# Editing a minibinder for a helix-turn-helix protein

The target is a helix-turn-helix type 11 domain-containing protein, possibly just one domain of it. Its binding site is mostly helical, mixing hydrophobic and charged side chains.

Target sequence: MAEKLTKDTLAAITQEVVKIEAMKGKERKRERRSWKLRNTTLLLKKYQMLREHCEGVIPKLTEYENSIFDPEELNLESLMKYKARTKEMLDYFDLMFSSYCQYCHNQGPMAERRFNIIRQLYVFENSNENKSKNDLAAFYNIDSRTVDRDIKKASEELSIFLFGIDSLDDLSHVLFLS

The starting minibinder has 68 residues and three helices: MTEIEKAILFYAMIELFLYAFAGDEEKAKKAEKRLKKILKKLRRRHRRRGGDDDDDEFDDLLDLLDDD

All structures and binding effects here are computed rather than measured. Each design is compared with the parent sequence, the best so far, and its edits carry forward only if it improves on that parent.

## Design 1

Q: Is D68E predicted to hurt binding?

A: No, predicted binding holds steady. At the binder's tail, Asp68 only grazes target Ser34 and Arg38. The longer glutamate forms a salt bridge with Arg38, apparently to little benefit.

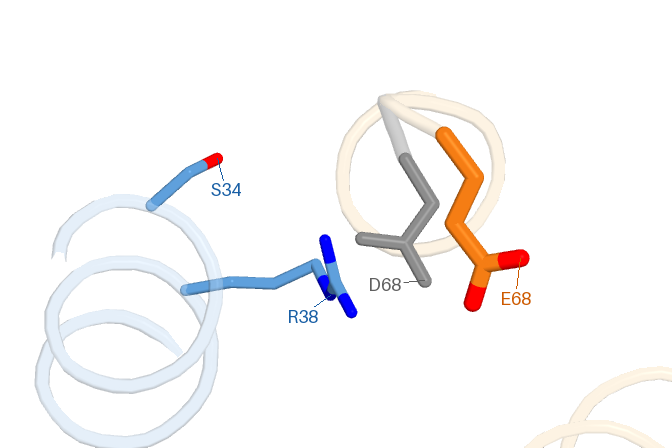
D68E near target Ser34 and Arg38, with the old side chain gray, the new one orange and target residues blue. These views use one predicted model apiece and draw its polar contacts as dashes; the text counts only contacts that most of the models share.

## Design 2

Q: Is A22Y deleterious to modelled binding?

A: Yes. Binder Ala22, in helix 1, has no consistent target contact, and with tyrosine the complex cannot be modelled reliably. The ring may be too bulky here.

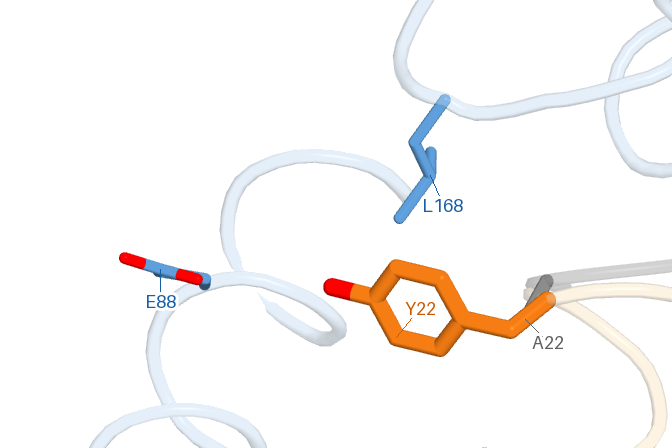
A22Y with target Glu88 and Leu168.

## Design 3

Q: Is E15L expected to enhance or reduce affinity?

A: It is expected to do neither. In helix 1, binder Glu15 brushes target Leu79. Leucine makes fuller hydrophobic contact with it, without a clear gain.

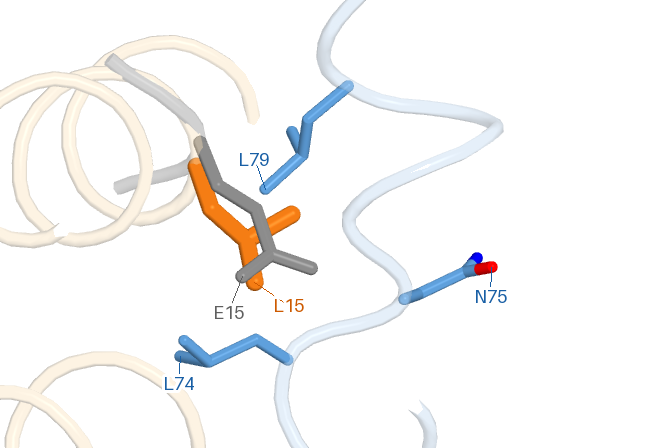
E15L with target Leu74, Asn75 and Leu79.

## Design 4

Q: What happens to predicted binding with E3K + L18M?

A: It goes up, and both helix 1 edits are kept. Binder residue 3 has no stable target contact either way. Leu18 lies against target Tyr82 and Arg85, while the flexible methionine reaches Arg85 and Met89. That fit may help, but so might the charge reversal at position 3.

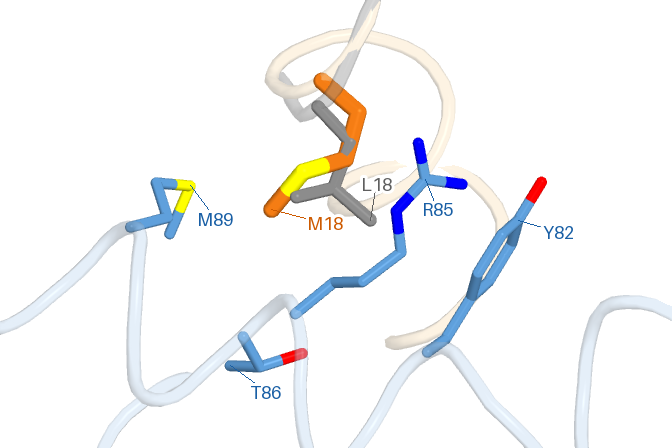
L18M with target Tyr82, Arg85, Thr86 and Met89.

## Design 5

Q: Does E57A + L64M give the target a stronger predicted partner?

A: No, a much weaker one, with no dependable pose. In the parent's helix 3, Glu57 pairs with target Lys46, and Leu64 rests on target Arg38, Thr41 and Leu42. Removing the charge, reshaping the packing, or both could be responsible.

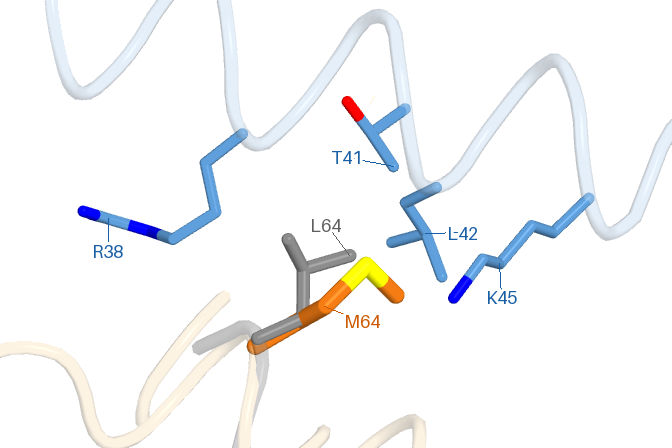
L64M with target Arg38, Thr41, Leu42 and Lys45.

## Design 6

Q: Would predicted binding suffer with I4A?

A: Yes. Early in helix 1, binder Ile4 covers target Pro59, Glu63 and Tyr64. Alanine only skims the last two, suggesting that this patch needs a larger hydrophobic side chain.

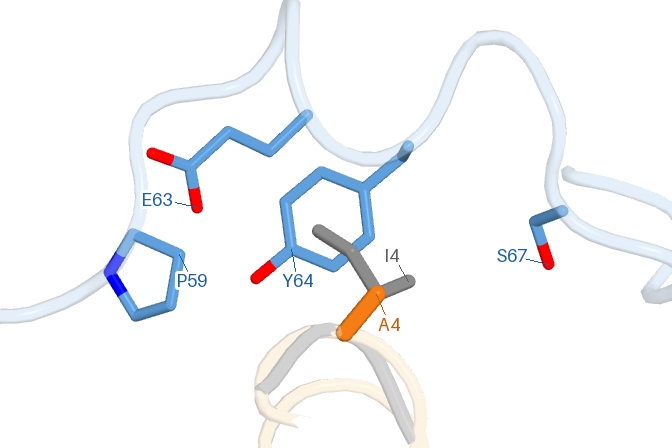
I4A with target Pro59, Glu63, Tyr64 and Ser67.

## Design 7

Q: Is L16D + E32L deleterious to predicted binding?

A: Yes, severely, and the pose becomes uncertain. Binder Leu16, in helix 1, touches target Asn39. Glu32, in helix 2, hydrogen-bonds to that asparagine and pairs with target Arg38. One edit puts charge at a packing position and the other removes polar bonding, so either could be costly.

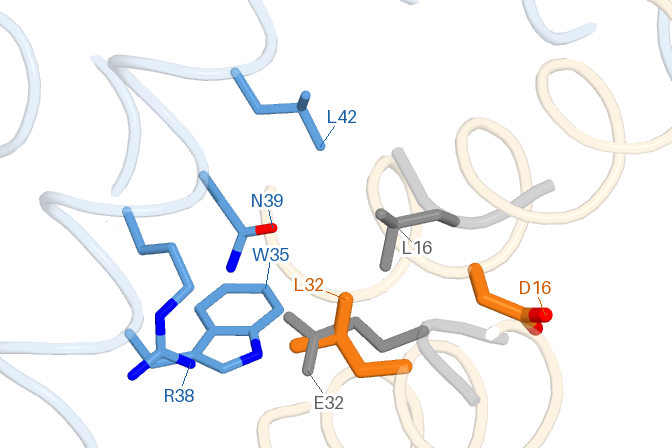
L16D + E32L with target Trp35, Arg38, Asn39 and Leu42.

## Design 8

Q: Is A20G expected to raise or lower affinity?

A: It is expected to raise it, so Gly20 is kept. The helix 1 alanine presses against target Trp35 and Phe163, whereas glycine scarcely meets them. Binder Glu32 also gains a hydrogen bond to Trp35. Glycine usually destabilizes helices, but removing the methyl may let these rings settle better.

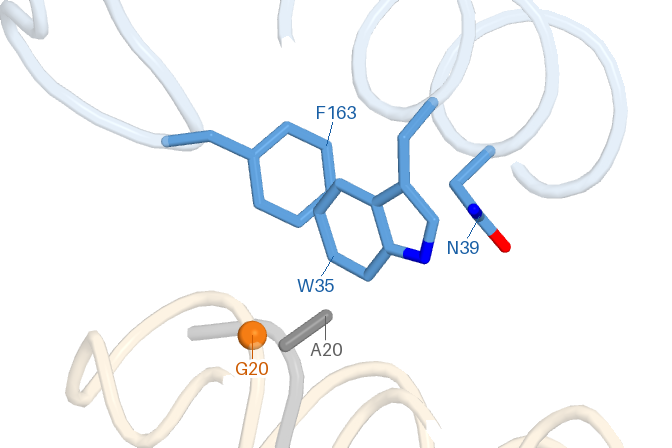
A20G with target Trp35, Asn39 and Phe163.

## Design 9

Q: What happens to modelled binding with E5I?

A: It likely goes down. Binder Glu5, in helix 1, lightly touches target Phe69, and isoleucine finds no lasting partner. So small a contact change does not explain the drop.

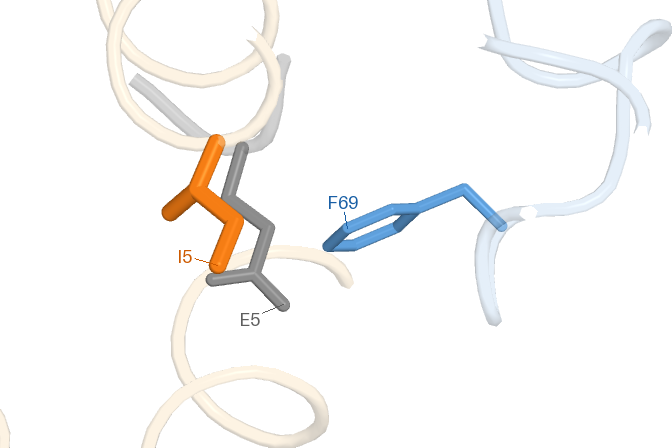
E5I with target Phe69.

## Design 10

Q: Is F21I + L64Q predicted to make a stronger partner than the parent sequence?

A: No, a far weaker one that lacks a credible pose. Binder Phe21, in helix 1, fills a pocket of target Leu43, Met89, Tyr92, Leu162 and Phe163. Isoleucine offers less bulk there, while glutamine puts a polar group where binder Leu64 meets target Leu42. Either may do the damage.

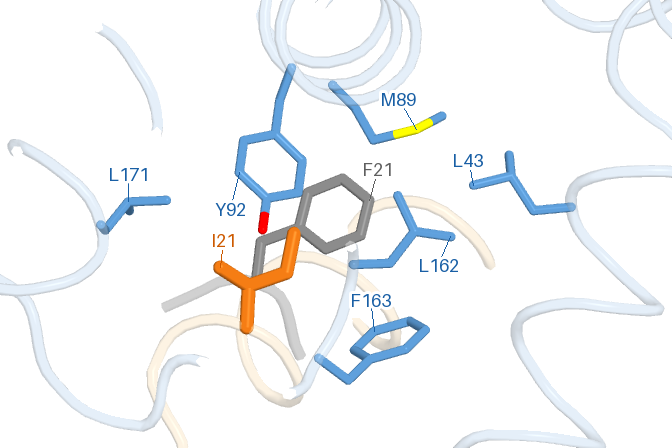
F21I with target Leu43, Met89, Tyr92, Leu162 and Phe163.

## Design 11

Q: Would I4L + F21L harm predicted binding?

A: Yes, greatly, and no reliable complex emerges. Both binder positions stay hydrophobic, but the branching changes beside target Pro59 and Tyr64, and the ring disappears from the pocket at target Tyr92. Shape seems to matter at one or both.

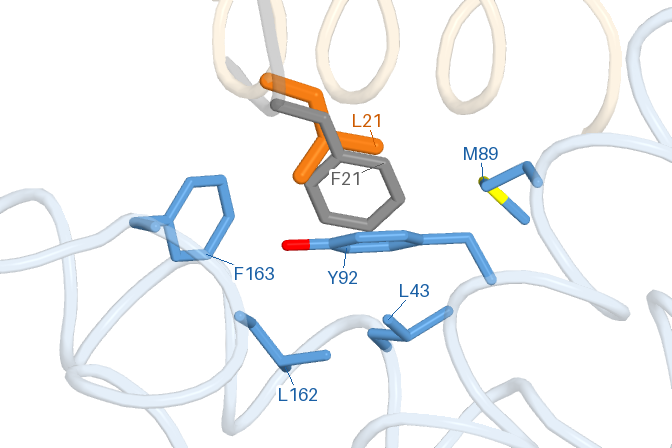
F21L with target Leu43, Met89, Tyr92, Leu162 and Phe163.

## Design 12

Q: Is E57M + D67A deleterious to modelled binding?

A: No, it is advantageous, and both edits join the parent sequence. Binder residue 57 trades its salt bridge with target Lys46 for packing against Lys46 and Met49. In the tail, Asp67 hardly reaches target Ser34 and Arg38, while Ala67 hydrogen-bonds to Arg38 through its backbone. Neither edit alone can be credited, but the salt bridge appears dispensable.

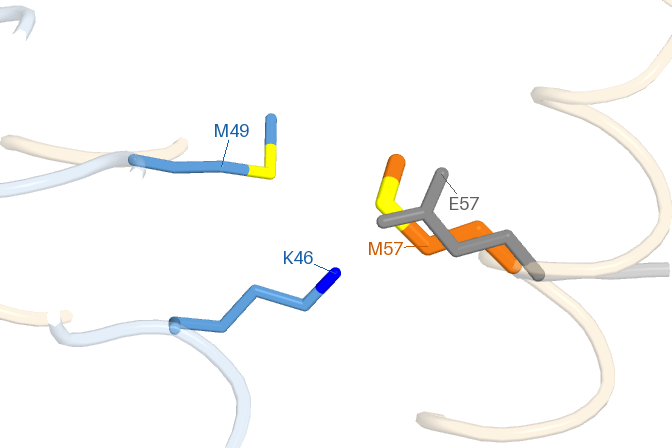
E57M with target Lys46 and Met49.

## Design 13

Q: Is F21L alone expected to enhance or reduce affinity?

A: It is expected to reduce it sharply, leaving no trustworthy pose. Leucine probably cannot fill the target pocket from Leu43 to Phe163 as the broad, flat ring does. This could also account for designs 10 and 11, leaving their other edits unjudged.

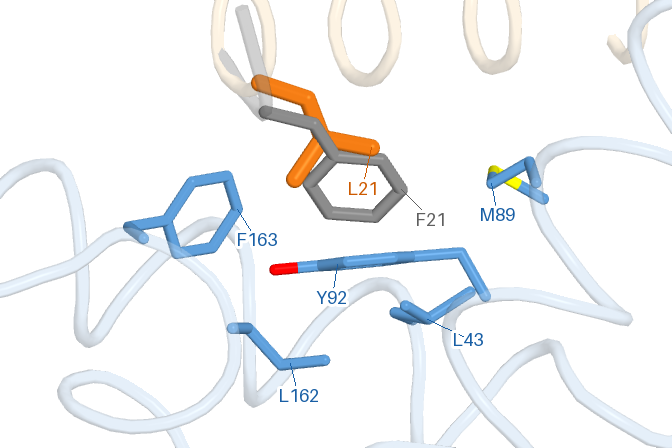
F21L with target Leu43, Met89, Tyr92, Leu162 and Phe163.

## Design 14

Q: What happens to predicted binding with E32D?

A: It falls steeply. Aspartate keeps the binder's salt bridge with target Arg38 but loses the hydrogen bond to Trp35, and binder Lys36 now sits near the like-charged Arg38. Glutamate's extra reach seems important.

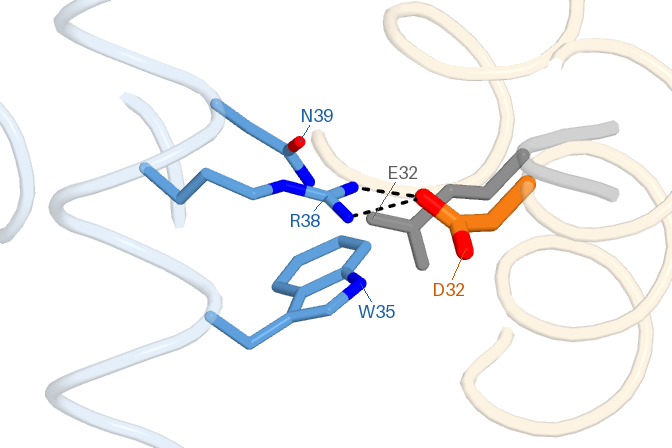
E32D with target Trp35, Arg38 and Asn39.

## Design 15

Q: Does L61I give the target a stronger predicted partner?

A: Yes, and the edit is kept. In helix 3, binder Leu61 contacts target Lys46, while isoleucine also meets Leu42, plausibly improving the hydrophobic fit. Binder Glu32 loses its salt bridge with target Arg38, so that pairing looks optional.

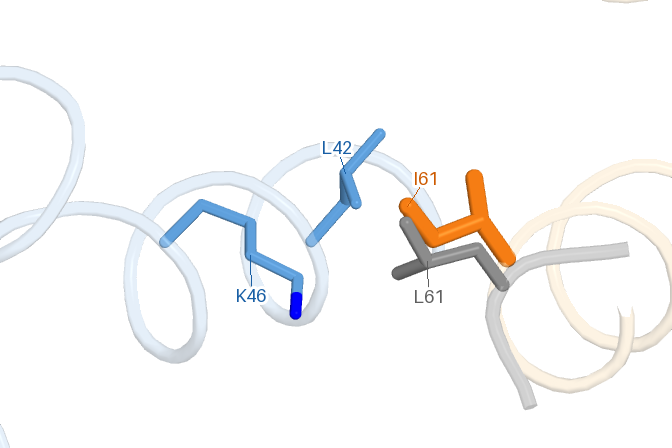
L61I with target Leu42 and Lys46.

## Design 16

Q: Would modelled binding suffer with E15L + L64Y?

A: Yes, badly. Binder Glu15 now has a salt bridge with target Arg85, which leucine forfeits. Tyr64 gains packing on target Arg38 and Lys45 and a hydrogen bond to Lys45, but loses Leu42. Either loss may matter, since E15L was neutral only in a parent without that bridge.

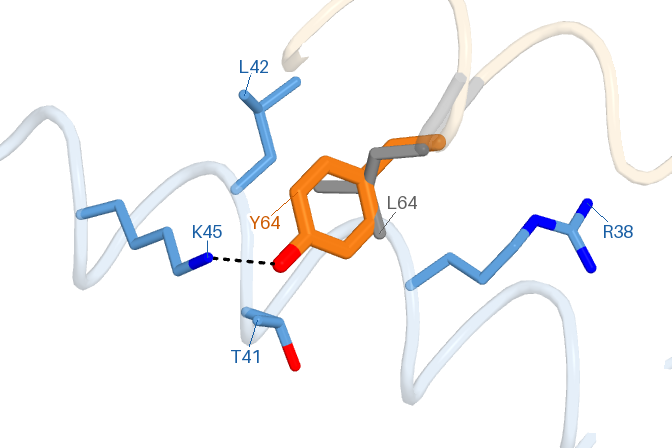
L64Y with target Arg38, Thr41, Leu42 and Lys45.

## Design 17

Q: Is M13I deleterious to predicted binding?

A: Yes. In helix 1, binder Met13 extends across target Leu42 and Lys46. The shorter, branched isoleucine contacts Leu50 instead, apparently a poor exchange.

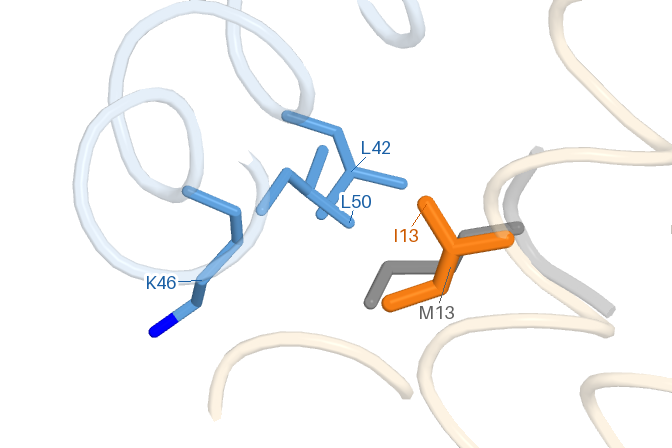
M13I with target Leu42, Lys46 and Leu50.

## What this target wants

The best is design 15, carrying E3K + L18M + A20G + E57M + L61I + D67A. It is predicted to bind far better than the start, with a confidently modelled interface.

Final sequence: MTKIEKAILFYAMIELFMYGFAGDEEKAKKAEKRLKKILKKLRRRHRRRGGDDDDDMFDDILDLLDAD

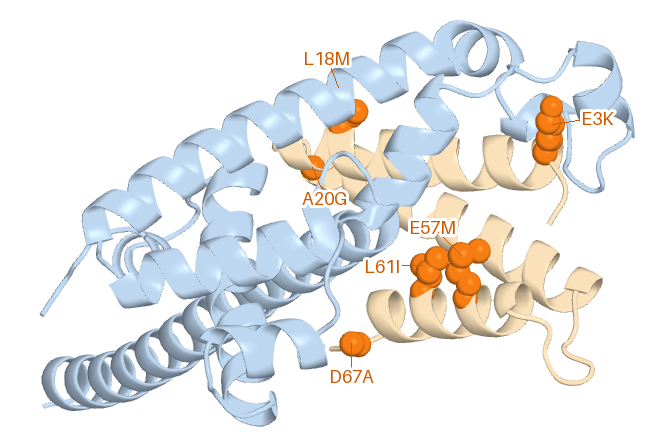
The final complex, with the target pale blue, the binder pale orange and side chains that differ from the start as orange spheres.

The predictions favor a hydrophobic face on binder helix 1. It needs an aromatic Phe21 in the target's Tyr92 pocket, a long Met13 across target Leu42 and Lys46, a substantial Ile4 by target Pro59, and minimal bulk at position 20. Binder Phe10, Tyr11, Ile14 and Phe17 also pack extensively, though they were never varied.

In helix 2, the models favor Glu32, long enough to hydrogen-bond to target Trp35. In helix 3, they favor Ile61 against target Leu42. Binder Met18, Met57 and Ala67 fit well but arrived in paired edits, and Leu64 is the cautious choice because it was never changed alone.

The predictions argue against shrinking binder residues 4, 21 or 32, and against isoleucine at 5 or 13 or tyrosine at 22. An added salt bridge or hydrophobic contact does not by itself ensure better predicted binding.